Minibinder design against a Pseudomonas thioesterase-like protein

The target was a fluoroacetyl-CoA-specific thioesterase-like domain-containing protein from Pseudomonas, or possibly one domain of it. The site lay along the edge of a β-strand, the loop following it and their immediate surroundings.

Target sequence: MTLQDKIGTCGTIEHIVCAKDLATAWKNNVPVLATPTLLWLAELAAMKAIEGTVPDGAMTVGVSHTMKHLAPTPMEFKVMIEAKVTVITGRLVTFNITAHDGNELVLVGTHERAVIDRDRFLARVEKKAITNKQPI

Starting binder, 90 residues: SNYVKKDENGKVKEFPEEVQDEDYTMKFLFKVKDGYIYATANVYDKKKGKYKKFKFKLKESDFIYDEDDEDQYMLDIAVAARDEVLKLLQ

Folding the sequences together gives this model.
Amino acid sequence: MTLQDKIGTCGTIEHIVCAKDLATAWKNNVPVLATPTLLWLAELAAMKAIEGTVPDGAMTVGVSHTMKHLAPTPMEFKVMIEAKVTVITGRLVTFNITAHDGNELVLVGTHERAVIDRDRFLARVEKKAITNKQPI
Amino acid sequence: SNYVKKDENGKVKEFPEEVQDEDYTMKFLFKVKDGYIYATANVYDKKKGKYKKFKFKLKESDFIYDEDDEDQYMLDIAVAARDEVLKLLQ
Repeated sequence: MTLQDKIGTCGTIEHIVCAKDLATAWKNNVPVLATPTLLWLAELAAMKAIEGTVPDGAMTVGVSHTMKHLAPTPMEFKVMIEAKVTVITGRLVTFNITAHDGNELVLVGTHERAVIDRDRFLARVEKKAITNKQPI
Repeated sequence: SNYVKKDENGKVKEFPEEVQDEDYTMKFLFKVKDGYIYATANVYDKKKGKYKKFKFKLKESDFIYDEDDEDQYMLDIAVAARDEVLKLLQ
């Protein structure tokens, strides 16, 4: 099974809005679903859409978002986020993202994820962390 | 990628890439020469079941080369090349 077989495949996340998801928890005093929470859920939906398609030892990391948050959602509503694979450019996967809160469309956009080798990626991160902690 | 050719300074000079969407599979070969990136594209139209070939060039100066992130350089070129093919298909 390869990533190329996944054009058109969807991943779906259902999430009930709780206190930690509100803009209030993100230092904006409005008790509605925060835009950063929707972006997080979009990444989870995208990861679900391509689950099991990357080689052993590989994973994906988020690269970009282009999204519009169209409507507010109060606490305790269920949001459904869908990510659909639309383009695969080498190691880059592009998704169309939508979210609905049961009443209306609340988010539309695109998201990109890159396939990376996990151990090599983490080795680069560790090298940076060690370099920044040890004055030369 | 497995088929990347480099010059004597270790800079990427030739590489393949593949782009796929719902309508097309695009197989590219890129060659960097004299400030340009020459692209040959073999494009499979999934609806018509037919191949088309395209040749075009991109300006090398439109892309940032970082020896520590050559994969991003090659990816940026492939993204731009897809856009060019889509224009040519119209």

All structures and changes in binding described here were predicted by computation, and none was measured.

At the start, the binder's second strand paired with the target through backbone hydrogen bonds, from Glu18 to target Gly90 and from Gln20 to target Ile88. The binder's first helix lay alongside, resting Leu75 and Arg82 on the target. Each trial was made from, and compared with, the best design so far, called the baseline.

Trial 1. The predicted interface for L75F was far worse than that of the starting baseline. The binder's helix residue Leu75 had sat against target Thr89 and Leu92, and with phenylalanine there the binder could not be placed reliably. The rigid, larger ring may not have fitted the space that leucine filled.

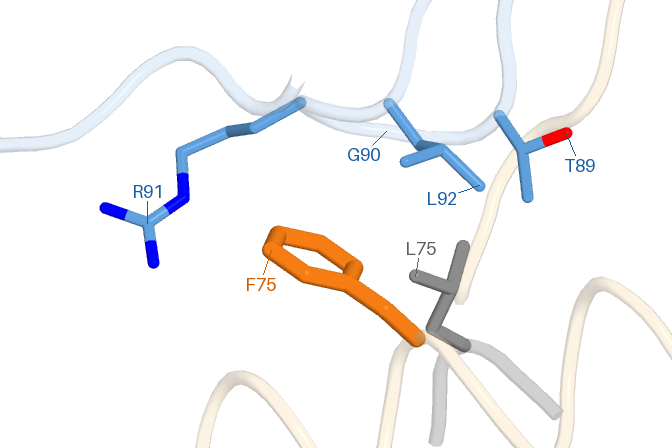
L75F beside target Thr89, Gly90, Arg91 and Leu92, with the old side chain gray, the new one orange and target residues blue. In every panel, a dashed line is a polar contact in that particular model; the text follows the consensus of the predictions, so the two can differ.

Trial 2. When the binder acquired E17H/L75A, the modelled complex became far less stable. Binder Glu17, on the pairing strand, had hydrogen-bonded to the backbone of target Gly90. Histidine may have missed that bond, and alanine removed most of Leu75's nonpolar surface. No dependable arrangement emerged, and the two effects could not be separated.

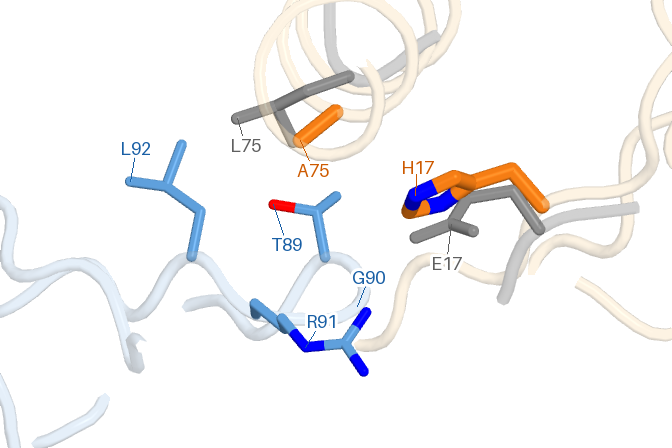
E17H/L75A with target Thr89, Gly90, Arg91 and Leu92.

Trial 3. Given A78Q, predicted binding dropped sharply. Ala78, on the binder's helix, had only grazed target Thr89, and the glutamine variant had no clear position on the target. The light contact probably marked a tight gap, with too little room for a longer polar side chain.

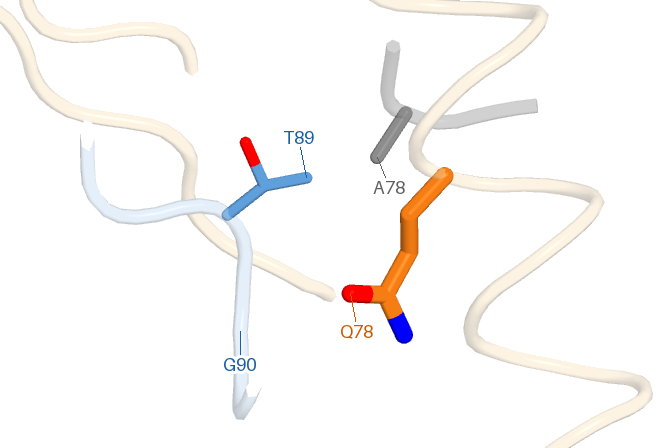
A78Q with target Thr89 and Gly90.

Trial 4. With E17K/D21E, the computed affinity fell steeply. On the binder's strand, Glu17 had bonded to target Gly90 and Asp21 had leaned on target Val87, but the variant's placement was uncertain. Lysine reverses the charge and cannot accept a hydrogen bond, making it a plausible cause, although neither change was tested alone.

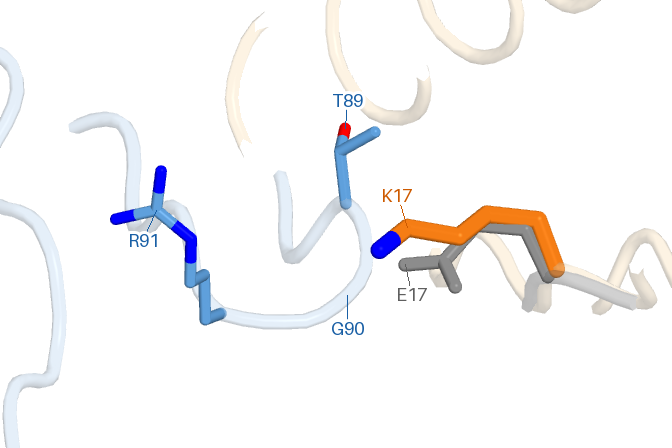
E17K laid onto the earlier design's pose, with target Thr89, Gly90 and Arg91.

Trial 5. For E22I, the predicted interface was better than the baseline's. Glu22, in a binder loop, had only brushed target Ile7 and Thr86, whereas isoleucine settled against Ile7, a nonpolar pairing that plausibly explained the gain. Elsewhere, binder Asp69 gained a salt bridge to target Arg124, and binder Arg82 traded its contact with target Val87 for a hydrogen bond to Thr89. This design became the baseline.

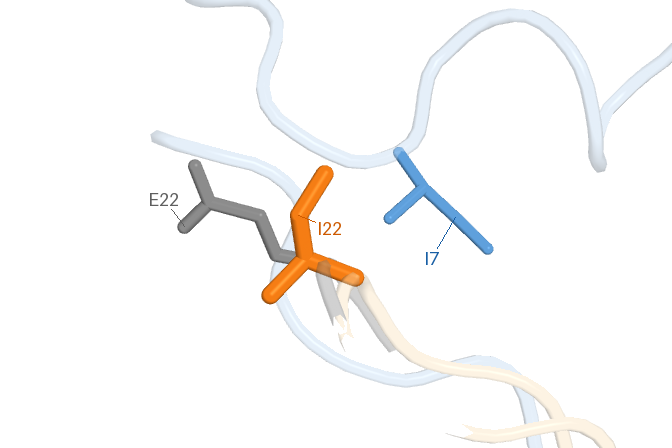
E22I with target Ile7.

Trial 6. Once the binder took on A78R, the complex was predicted to be much less stable. Long, charged arginine replaced the methyl group near target Thr89, and no trustworthy binding geometry remained. Together with the glutamine result, this suggested that the helix needed a small residue here.

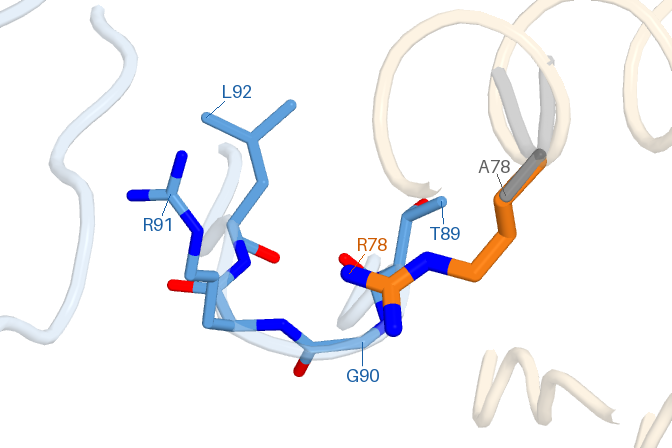
A78R laid onto the earlier design's pose, with target Thr89, Gly90, Arg91 and Leu92.

Trial 7. Modelled binding, given D71E/L75F, dropped a long way. On the binder's helix, Asp71 had just reached target Arg91, while Leu75 had nestled among target Thr89, Arg91 and Leu92. The variant could not be positioned with confidence. L75F had done similar damage alone, so little could be learned about D71E.

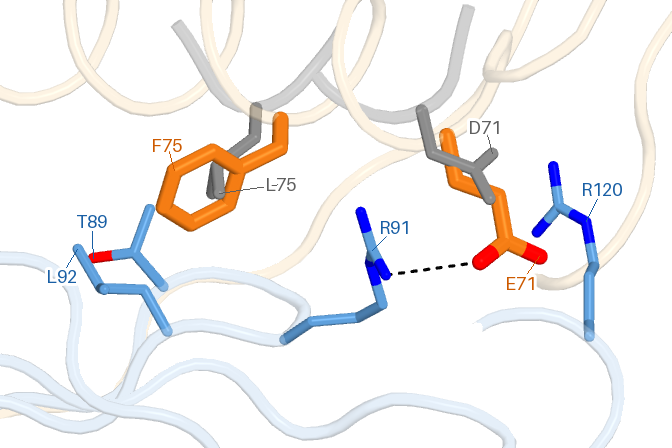
D71E/L75F with target Thr89, Arg91, Leu92 and Arg120.

Trial 8. With R82K, the expected affinity fell greatly. The binder's Arg82 had hydrogen-bonded to target Thr89, but lysine merely skimmed that residue and Val87. Since the positive charge was kept, the reach and hydrogen-bonding geometry of arginine's flat guanidinium group seemed to be what mattered.

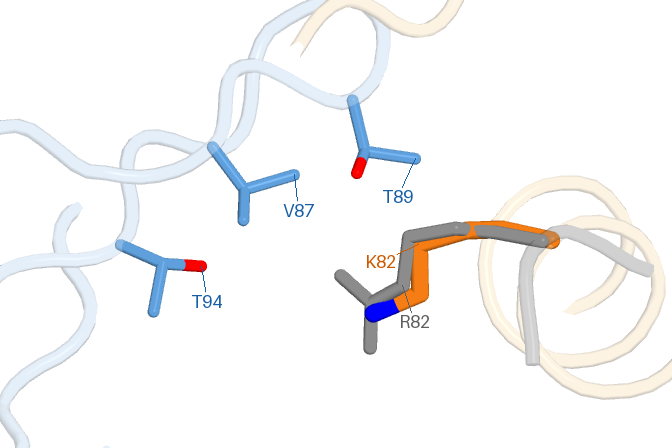
R82K with target Val87, Thr89 and Thr94.

Trial 9. The computed interface for V19E was far poorer than the baseline's. Val19, in the binder's pairing strand, had lain against target Thr89, and the glutamate variant found no convincing fit. Valine suits a β-strand and tolerates burial, whereas glutamate probably brought a charge into a place with too little water to solvate it.

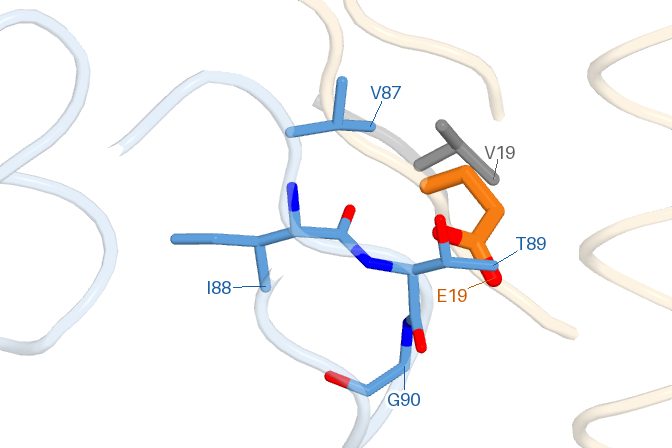
V19E laid onto the earlier design's pose, with target Val87, Ile88, Thr89 and Gly90.

Trial 10. With the binder carrying D69P, the modelled complex was about as stable as before. Asp69, in a binder loop, had touched target Arg124 and formed a salt bridge with it, while proline made no lasting contact. The bridge apparently added little, as is common for charge pairs exposed to water. The baseline kept Asp69.

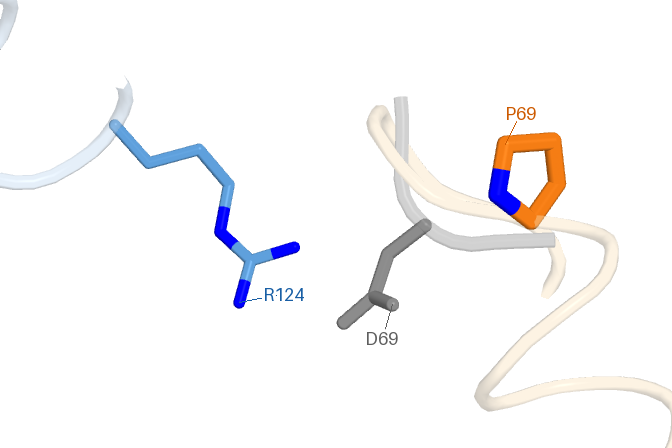
D69P with target Arg124.

Trial 11. Given P16D, predicted binding rose. Neither residue at this position in the binder's second strand kept up any contact with the target, so contacts did not explain the gain. One possibility was that replacing proline, which lacks a backbone NH and has restricted angles, made the strand more regular. P16D joined E22I in the baseline.

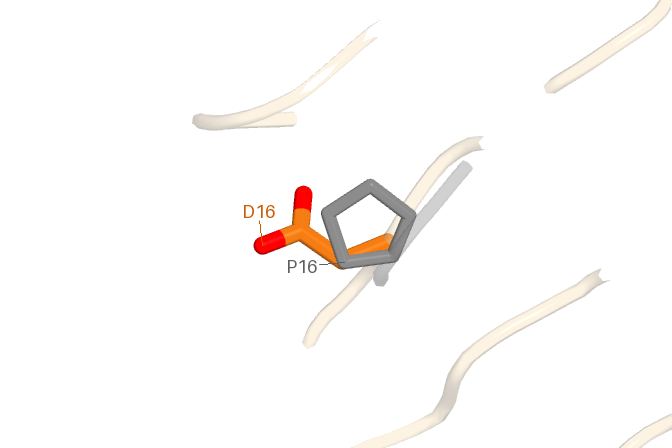
P16D, with no target residue close enough to be drawn.

Trial 12. With D68E/L75F, the computed affinity fell heavily. The binder's loop residue Asp68 had made only glancing contact with target Arg124, while Leu75 had rested on target Thr89, Arg91 and Leu92. The variant's position was unresolved, as in both earlier designs containing Phe75, so the ring was again the likely cause.

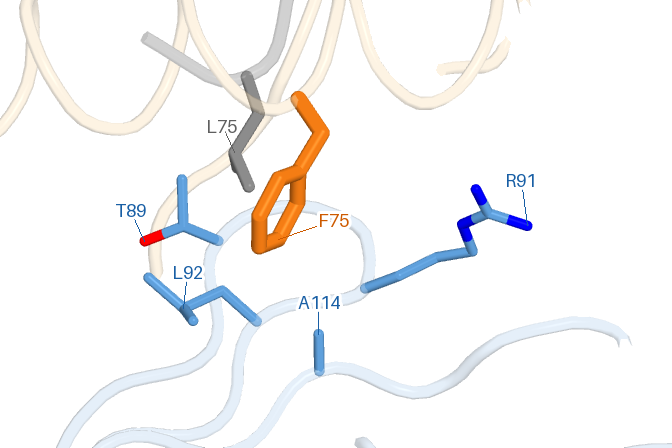
L75F with target Thr89, Arg91, Leu92 and Ala114.

Trial 13. For E18L/V79T, the modelled interface was worse than the baseline's. Binder Leu18 kept the backbone bond to target Gly90. On the helix, Val79 had lightly touched target Thr89 and Leu92, but the more polar threonine reached only Thr89. Hydrogen bonds from binder Gln72 to target Arg91 and from binder Arg82 to target Thr89 disappeared, while binder Ile22 and Arg82 gained contacts with target Gly8 and Val87, respectively. The helix may have shifted, but neither change could be singled out.

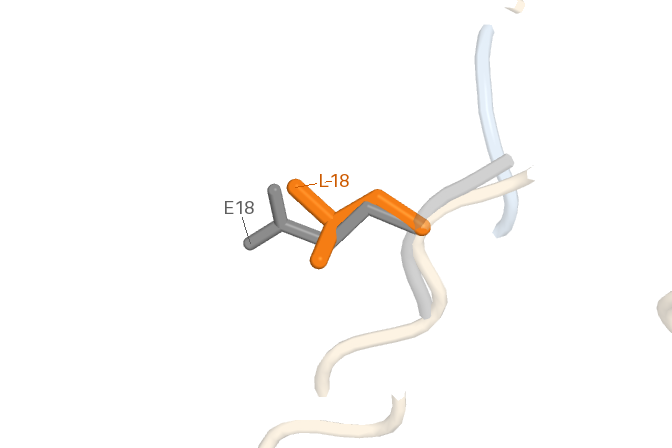
E18L, with no target residue close enough to be drawn.

Trial 14. When the binder acquired Q20I, the predicted stability of the complex was about unchanged. Like glutamine, isoleucine lay against target Gln4 and Ile7 and kept the backbone bond to target Ile88. A more hydrophobic side chain seemed to offer no advantage at this strand position, and Gln20 was retained.

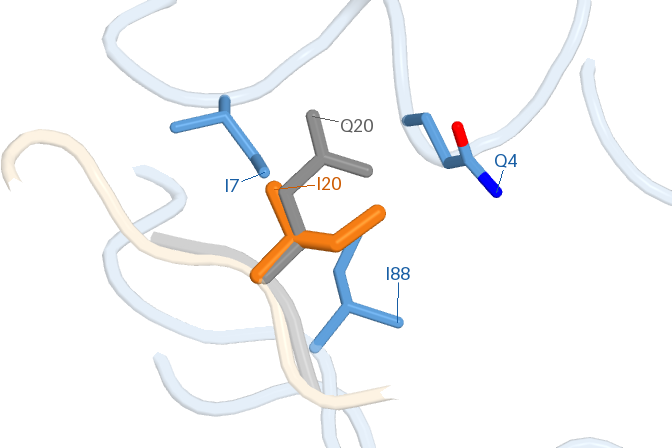
Q20I with target Gln4, Ile7 and Ile88.

Trial 15. Computed binding, given E17N, dropped steeply. Binder Glu17 had both pressed against target Gly90 and hydrogen-bonded to its backbone, and the shorter, neutral asparagine kept only the bond. A hydrogen bond alone therefore appeared insufficient, with glutamate's length, its charge or both also contributing.

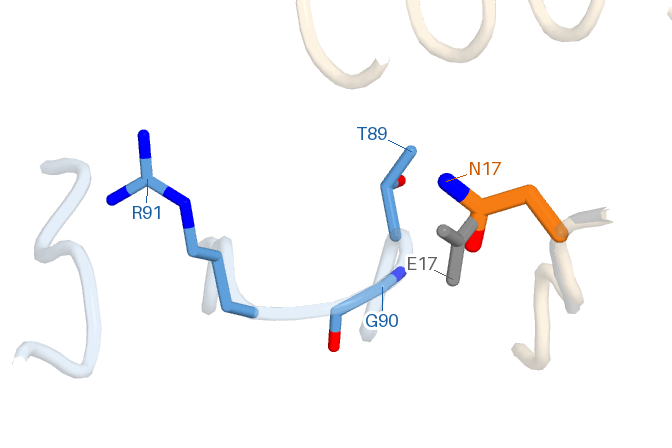
E17N with target Thr89, Gly90 and Arg91.

Trial 16. With Q20R, the predicted affinity stayed roughly where it was. The binder's new arginine kept the backbone bond to target Ile88 and the contact with Gln4, but lost that with Ile7. Three quite different side chains had now performed alike, suggesting that this position worked mainly through its backbone. The change was not carried forward.

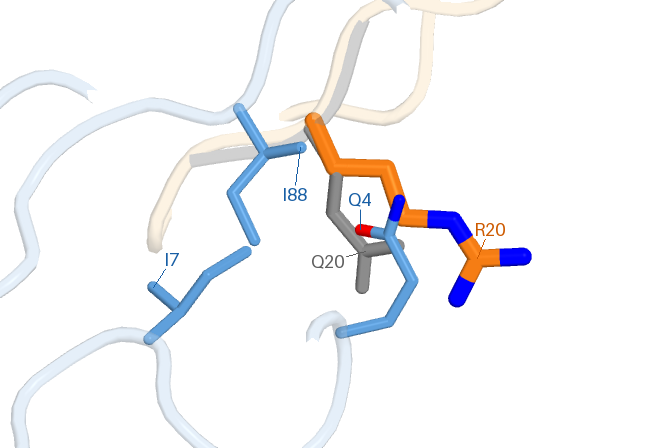
Q20R with target Gln4, Ile7 and Ile88.

Trial 17. The predicted interface for R82N was worse than the baseline's. Asparagine lost the hydrogen bond to target Thr89 and scarcely reached Val87, probably because it was too short. Binder Asp69 also lost its salt bridge to target Arg124, and binder Leu75 its contact with target Arg91. The contacts did not explain why this cost less than lysine had.

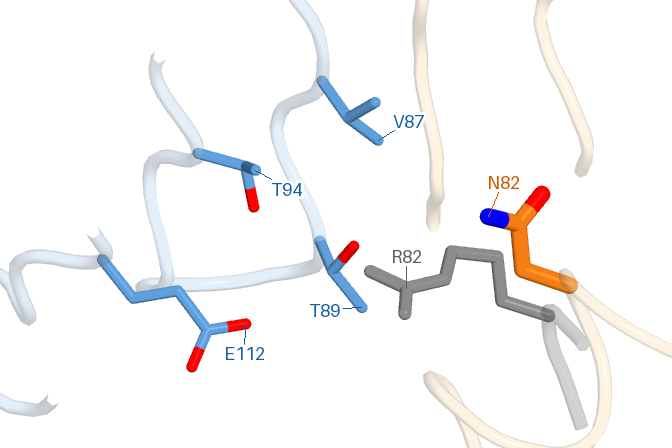
R82N with target Val87, Thr89, Thr94 and Glu112.

Trial 18. Once the binder took on V19T/D21M, the modelled complex was more stable. Threonine, branched like valine, turned the contact with target Thr89 into a hydrogen bond. Methionine lay on target Val87 as aspartate had, but offered that nonpolar residue a nonpolar partner. Binder Ile22 also gained contact with target Thr86, and binder Arg82 with Val87. Both changes entered the baseline, though this trial alone could not divide the credit.

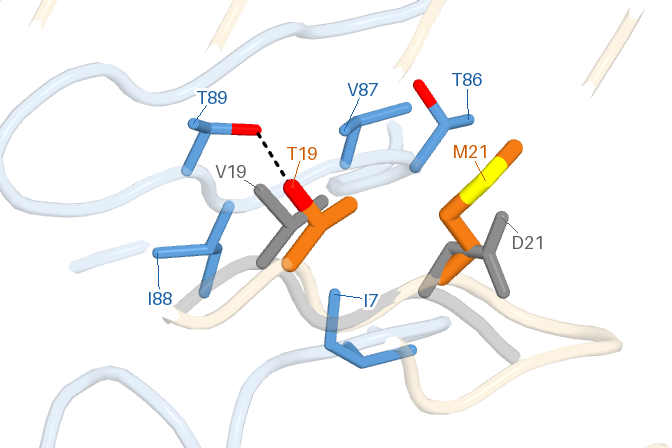
V19T/D21M with target Ile7, Thr86, Val87, Ile88 and Thr89.

Trial 19. Given T19V, predicted binding stayed about level. The restored valine rested on target Thr89 without the hydrogen bond, binder Asp69 gained packing against target Arg124, and binder Arg82 lost its packing against target Val87. Because this variant still carried Met21, D21M was the probable source of the previous gain. The baseline kept Thr19.

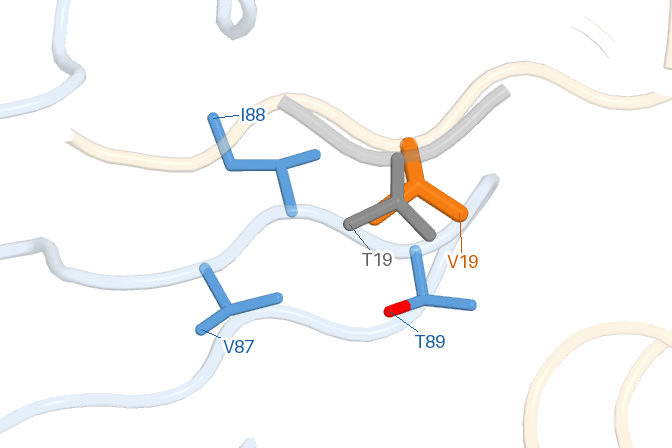
T19V with target Val87, Ile88 and Thr89.

The best design was that of trial 18, which differed from the start by P16D/V19T/D21M/E22I. It was predicted to bind far better than the starting binder, and its interface was modelled with confidence.

Final binder: SNYVKKDENGKVKEFDEETQMIDYTMKFLFKVKDGYIYATANVYDKKKGKYKKFKFKLKESDFIYDEDDEDQYMLDIAVAARDEVLKLLQ

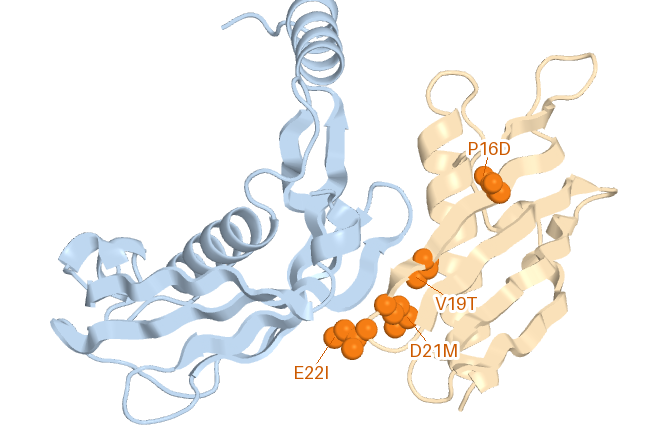
The whole final complex, with the target pale blue, the binder pale orange and the side chains that differ from the start as orange spheres.

The predictions favored a binder that paired its backbone with target Ile88 and Gly90, through positions 18 and 20, and covered the neighboring side chains. Along that stretch of the binder, they favored glutamate at 17 against target Gly90 and a small branched residue, valine or threonine, at 19 against target Thr89. Nonpolar residues did better than acidic ones further along, with methionine at 21 over target Val87 and isoleucine at 22 near target Ile7 and Thr86. Aspartate was preferred to proline at 16, despite making no stable contact.

On the binder's helix, the predictions favored leucine at 75 among target Thr89, Arg91 and Leu92, alanine at 78, and arginine at 82 reaching target Val87 and Thr89. The side chain at binder position 20 and the salt bridge from 69 seemed to matter little. The changes to avoid were phenylalanine at 75, long side chains at 78, glutamate at 19, replacement of Glu17 or Arg82 even with a similar residue, and the combination E18L/V79T.